# A minibinder on the strands and loops of a T9SS sorting domain

The surface covered by this binder was a patch of β-strands and two neighbouring loops on a T9SS type A sorting domain-containing protein from Chitinophaga. It offered aromatic and aliphatic side chains, with lysines among them. All structures and changes in binding described here came from computation, not from experiment.

Target sequence: MNFQIQGNNEKGYELIVYNFLGKKMDHLKNLNSKNELILDNYYPGIYIFQLRDKVTGGLIESGKFNVVK

Starting binder, 83 residues: QLNLSDDEEISSNGLIQKVLNRAREEGLSVLELLKPPPGEPIPNFRFSKKEIRIIIEGFIEQYRSELTPSVIRAFEELIRELQ

Predicted starting complex, target first:
């Protein structure tokens, strides 16, 4: 899955992906304006992403996505 | 005609936790692989009824051979309650 981060601060951000129980599925610590999330190990269902400031831990953006097989 | 919207949200700790607790009592080991490690902060997520149905259906589809009939029935009952 490909995604983009708008703005100039993507280097200060990290992406965390959780399953529906709150288990961390992925943690992308080095983001660019364009990024790829590899979903090969994901089972079908709804997942949550969180974009956070690396320094403060503050939530920048959160959303959901569906994995379909 | 029901007036419930797809935007109505349900706490993940409410409905899903009841079914997960029943599955733990039945000894379902696959849920232990999906749970976060003990002692880590767990975000409180909110899901719509539609999203909960998708989650449960996907879980059953992937793990059907590892679920007991009792756990499957509990999940199916939850899906019916969300209609």

The target's strands contributed Tyr18, Ile46, Ile48 and Lys64, while its loops contributed the stretch from Asn19 to Lys23, along with Tyr43 and Pro44. The binder met them with three helices and a long loop. Each mutant was compared with the reference, the best design up to that point, which at first was the starting binder.

## The helices around the target's Phe20

The edit I55L changed an isoleucine in binder helix 3 that packed against the target's Phe20 and Ile46. The mutant was predicted to lower affinity and was set aside. It could not be placed on the target with confidence, so its contacts were unknown. Leucine is the same size as isoleucine but branches one carbon farther from the backbone, so shape may have mattered here.

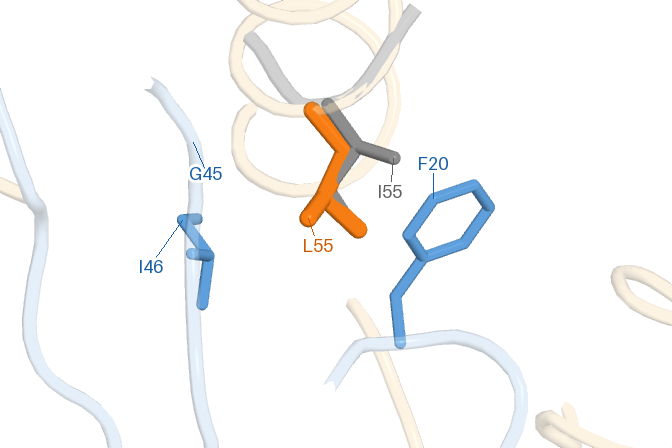
The I55L edit beside target Phe20, Gly45 and Ile46, with the old side chain gray, the new one orange and target residues blue. The close-ups each come from a single predicted structure, whose polar contacts are dashed; the text goes by what most predictions agree on, which may be fewer bonds.

In helix 1, V19M replaced a valine that had no consistent contact with the target. Modelled binding improved greatly, and this mutant became the reference. Met19 reached the target's Phe20, and the pose shifted. Binder Leu15 and Leu34 now also packed against Phe20, and binder Ile16 against target Leu21. In exchange, binder Leu20 left Leu21, and the backbone hydrogen bonds from binder Leu33 and Leu34 to target Lys23 and Asn19 disappeared. The longer, flexible methionine probably helped gather a hydrophobic cluster around the phenyl ring, outweighing those losses.

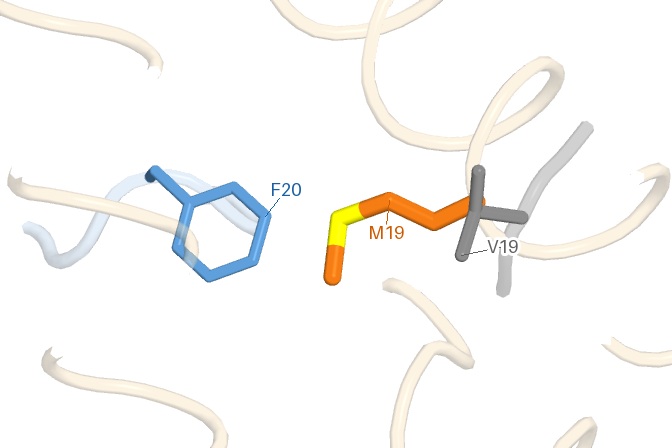
The V19M edit beside target Phe20.

## Helix 3 along the target's strands

The edit I54T altered a binder residue that, in the reference, lay across target Gly45, Ile46 and Asn66. This mutant was a clear drop, with far weaker predicted binding. Thr54 held on to Ile46 alone. Binder Leu34 moved from target Phe20 to Tyr43, binder Pro37 left target Gly22 and Lys23, and the two earlier backbone hydrogen bonds returned. Threonine keeps isoleucine's β-branch but is shorter and carries a hydroxyl, so it probably covered this patch poorly.

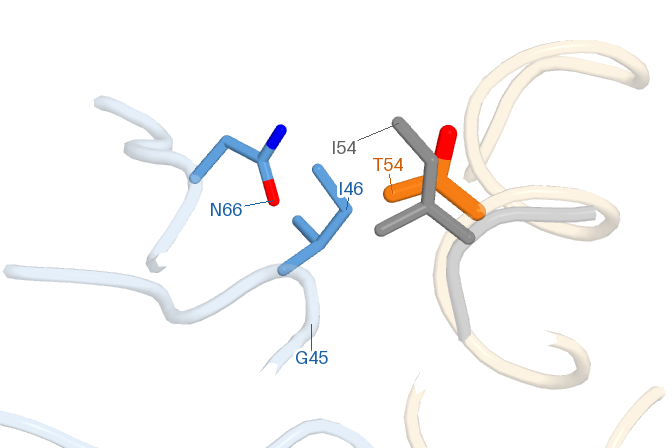
The I54T edit beside target Gly45, Ile46 and Asn66.

The same isoleucine, with the same three partners, became serine in I54S. This also weakened computed binding by a large margin. Ser54 only grazed target Ile46 and Asn66, and the pose shifted. Binder Leu34 again lost target Phe20, while binder Pro36 took over from Pro37 against target Gly22 and Lys23. Together the two mutants suggested a need for nonpolar bulk at position 54, although they could not separate the effect of size from that of polarity.

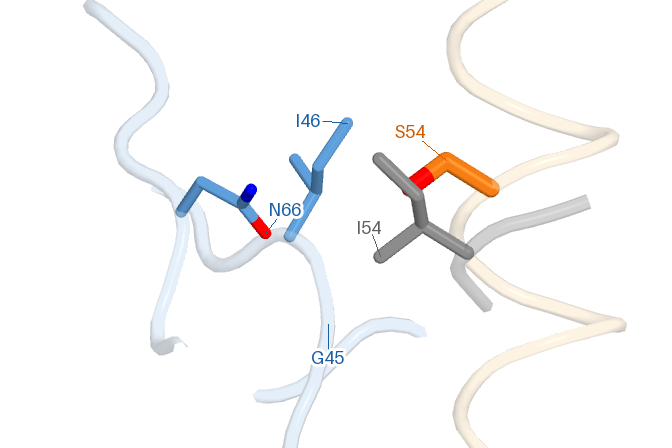
The I54S edit beside target Gly45, Ile46 and Asn66.

One helical turn away, E51V replaced a binder glutamate that packed against target Ile46 and Lys64 and formed a salt bridge with the lysine. The prediction classed it as strongly affinity-lowering, so the reference stood. Val51 still touched Lys64, but it offered no charge and no longer met Ile46. The pose shifted, pulling binder Leu15 and Leu34 off target Phe20. Glutamate had probably done two jobs, packing with its methylene groups and pairing with its carboxylate, and valine could not stand in for both.

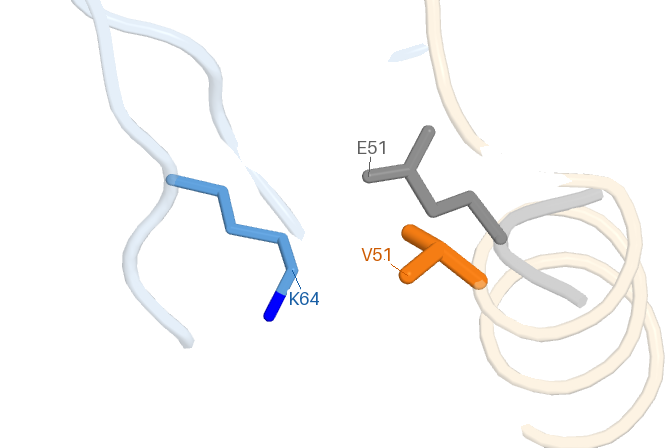
The E51V edit beside target Lys64, with the old binder laid onto the new pose.

## The long loop between helices 2 and 3

Binder Arg46 met target Lys64 through a backbone hydrogen bond, and R46F put an aromatic ring in place of its charged side chain. In the model, this left binding about where it was, and the edit was not kept. Phe46 made the same hydrogen bond, as might be expected of an interaction that belonged to the main chain.

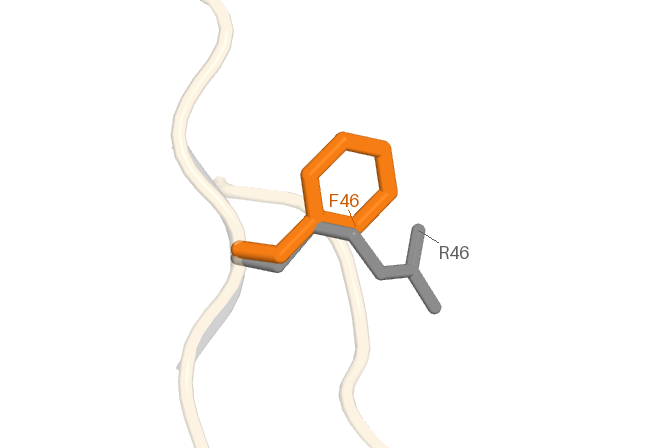
The R46F edit, with no target residue close enough to be drawn.

With R46K, that same hydrogen-bonding arginine became lysine, preserving the positive charge. The predicted result was neither gain nor loss, and arginine stayed. The backbone bond to target Lys64 survived, while a salt bridge between binder Glu40 and target Lys24 vanished at no evident cost. Since both an aromatic and a basic replacement were tolerated, the side chain at position 46 seemed to matter little.

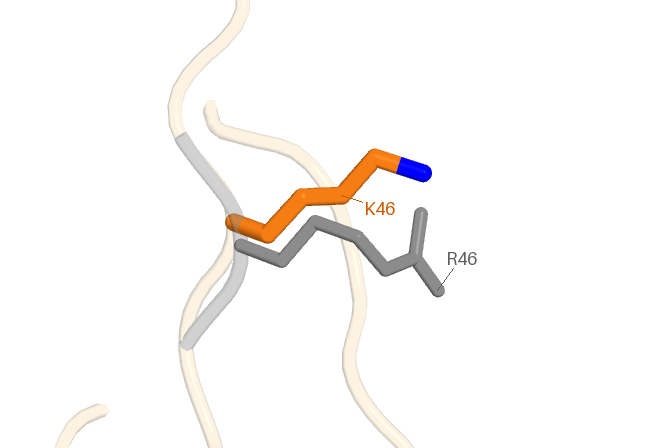
The R46K edit, with no target residue close enough to be drawn.

Earlier in the loop, I42P replaced an isoleucine that only brushed target Leu21. It improved predicted binding and joined V19M in the reference. Pro42 had no consistent target contact, and the bridge from binder Glu40 to target Lys24 was lost, so contacts did not explain the gain. Because proline restricts the backbone, it may have helped hold the loop in a shape suited to the target.

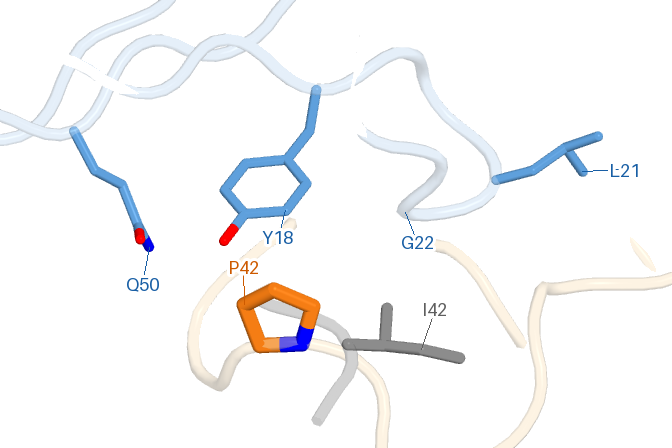
The I42P edit with target Tyr18, Leu21, Gly22 and Gln50.

## Helix positions at and away from the contact face

The edit I16V removed one carbon from a helix 1 residue that packed against target Leu21. It was scored by the prediction as affinity-preserving and was not adopted. Val16 made only glancing contact with target Phe20 and Leu21, which suggested that close packing at this position was dispensable.

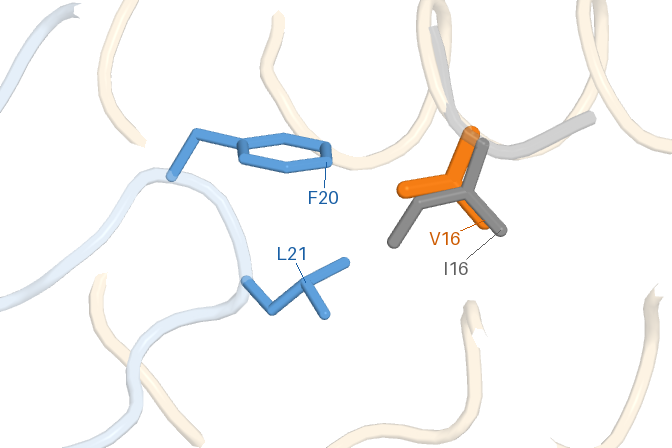
The I16V edit beside target Phe20 and Leu21.

Nearby, K18I exchanged a binder lysine with no lasting target contact for a hydrophobic residue. Computed binding improved, and the reference now carried V19M+I42P+K18I. Ile18 made no lasting contact either, so the interface offered no direct explanation. Better packing within the binder, or the removal of a positive charge from the partner of a lysine-bearing surface, might have contributed.

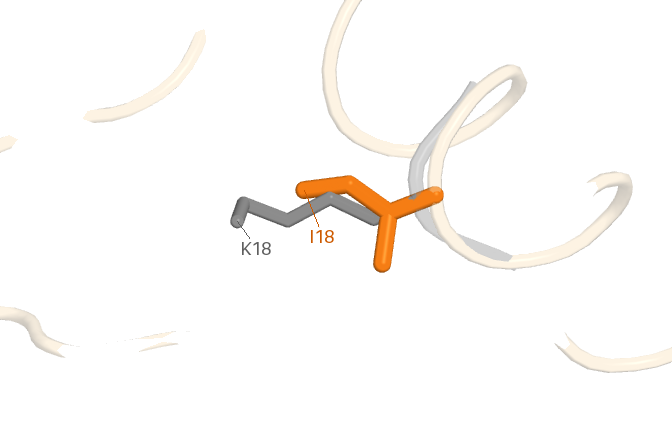
The K18I edit, with no target residue close enough to be drawn.

In helix 2, L28K placed a charge where the binder's leucine had not engaged the target. The model showed no real gain or loss, and the reference was unchanged. Lys28 also stayed clear of the target. Binder Pro43 picked up a contact with target Leu21, apparently too minor to matter.

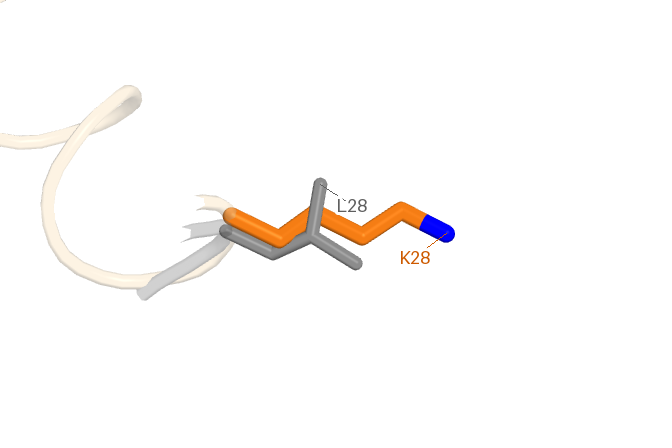
The L28K edit, with no target residue close enough to be drawn.

The edit I56V shortened a helix 3 residue that had no regular partner on the target. It had essentially no effect on predicted binding and was left out. Val56 likewise found no partner. Unlike its neighbours Ile54 and Ile55, this binder position lay off the contact face, which probably explained its tolerance.

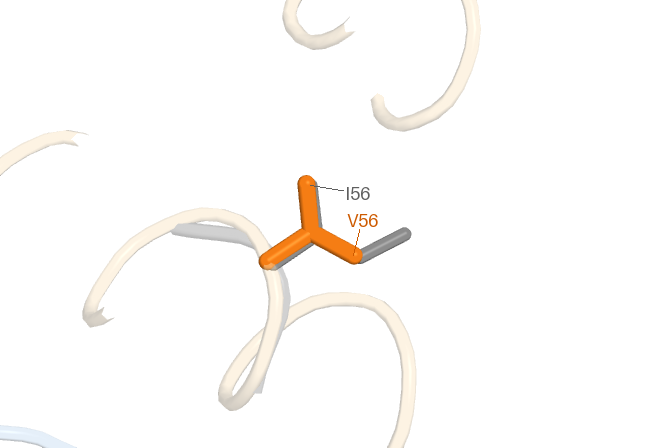
The I56V edit, with no target residue close enough to be drawn.

## Around the target's Phe20 and Lys64

In the long loop, F45M replaced a binder phenylalanine that rested on target Tyr18 and Ile48. Predicted affinity was preserved, and phenylalanine remained in the reference. Met45 kept Ile48 and traded Tyr18 for target Phe20, while binder Glu9 gained a salt bridge with target Lys64. A flexible hydrophobic chain seemed able to substitute for the ring, though the new bridge could have offset a loss.

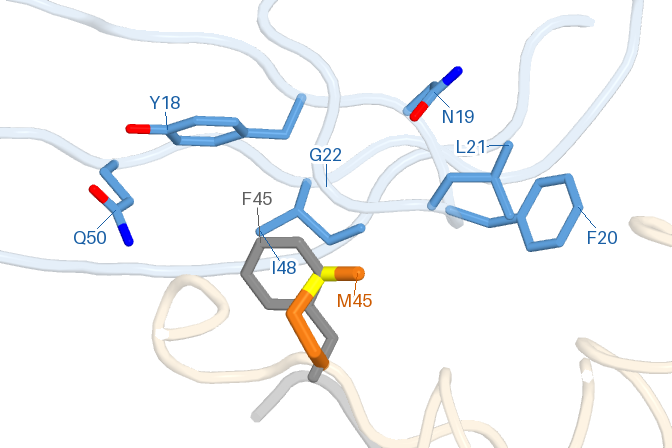
The F45M edit with target Tyr18, Phe20, Ile48 and neighbouring residues.

The edit L34F enlarged the helix 2 leucine that packed against target Phe20. Modelled binding worsened sharply, and the edit was discarded. Phe34 touched both Phe20 and Leu21 of the target, but binder Ser12 lost its hydrogen bond to the Phe20 backbone. The larger, rigid ring may have crowded the cluster and displaced that bond, so an extra contact did not mean a better fit.

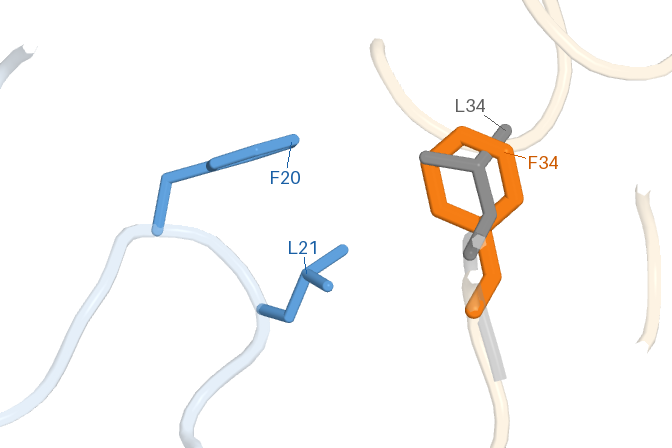
The L34F edit beside target Phe20 and Leu21.

In helix 1, G14E added an acidic side chain at a glycine with no persistent target contact. The outcome was level in the prediction, and glycine stayed. Glu14 did not engage the target either. Glutamate generally suits a helix better than glycine does, but no benefit was apparent here.

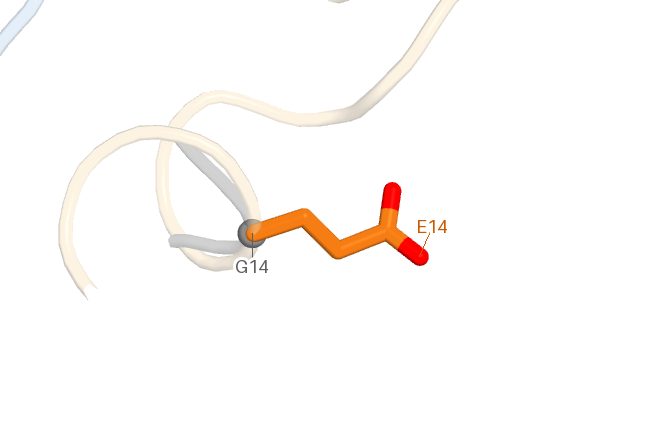
The G14E edit, with no target residue close enough to be drawn.

The edit E9R reversed the charge of a binder loop residue, just ahead of helix 1, that lightly touched target Lys64. It weakened predicted binding and was not kept. Arg9 had no stable target contact. Binder Pro37, Ile54 and Phe59 lost their contacts with target Gly22, Asn66 and Phe20, respectively, while the backbone hydrogen bonds of binder Leu33 and Leu34 reappeared. Repulsion between the arginine and Lys64 was a plausible cause of the rearrangement.

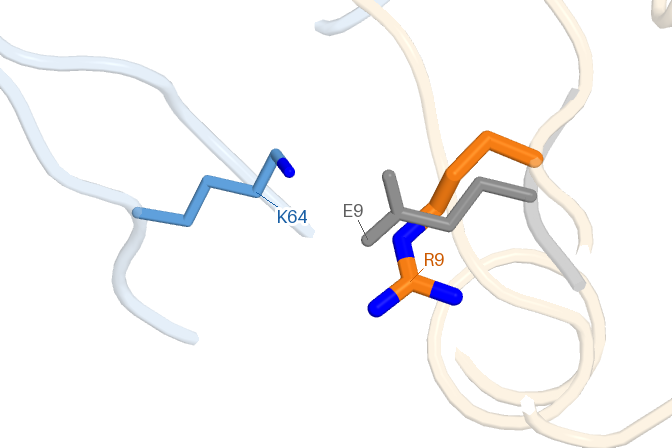
The E9R edit beside target Lys64.

## The interface as a whole

The best design was V19M+I42P+K18I, with a confidently modelled interface and far better predicted binding than the starting binder.

Its sequence: QLNLSDDEEISSNGLIQIMLNRAREEGLSVLELLKPPPGEPPPNFRFSKKEIRIIIEGFIEQYRSELTPSVIRAFEELIRELQ

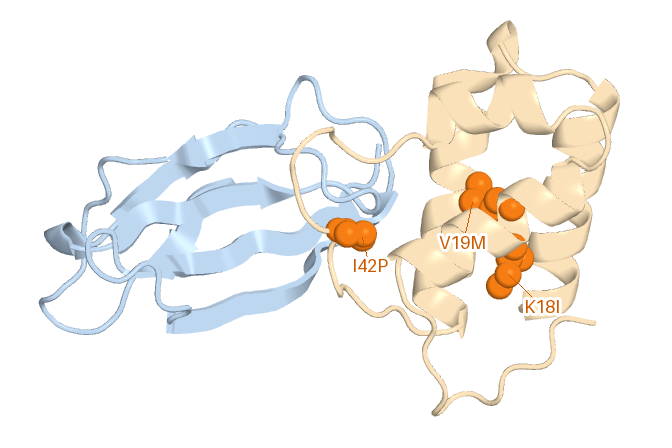
The whole final complex, with the target pale blue, the binder pale orange and the side chains that differ from the start shown as orange spheres.

The predictions favored a well-fitted hydrophobic enclosure for target Phe20, supplied by binder Leu15, Leu34, Phe47, Ile55 and Phe59, with Ser12 bonding to its backbone. Shape counted: leucine was preferred to phenylalanine at 34, and isoleucine to leucine at 55. Methionine at 19 brought the large gain, although it was not among the steady contacts of the final model. Pro42 and Ile18 also helped, apparently indirectly.

Along the target's strands, the models favored a bulky nonpolar residue at binder position 54 over Gly45, Ile46 and Asn66, and glutamate at 51 against Lys64. Binder position 45, over target Ile48, accepted either phenylalanine or methionine, and position 46 seemed to need only its backbone. The changes to avoid, by these predictions, were small polar residues at 54, loss of the glutamate at 51, a positive charge at 9, and edits that loosened the packing around Phe20, even when they restored hydrogen bonds elsewhere.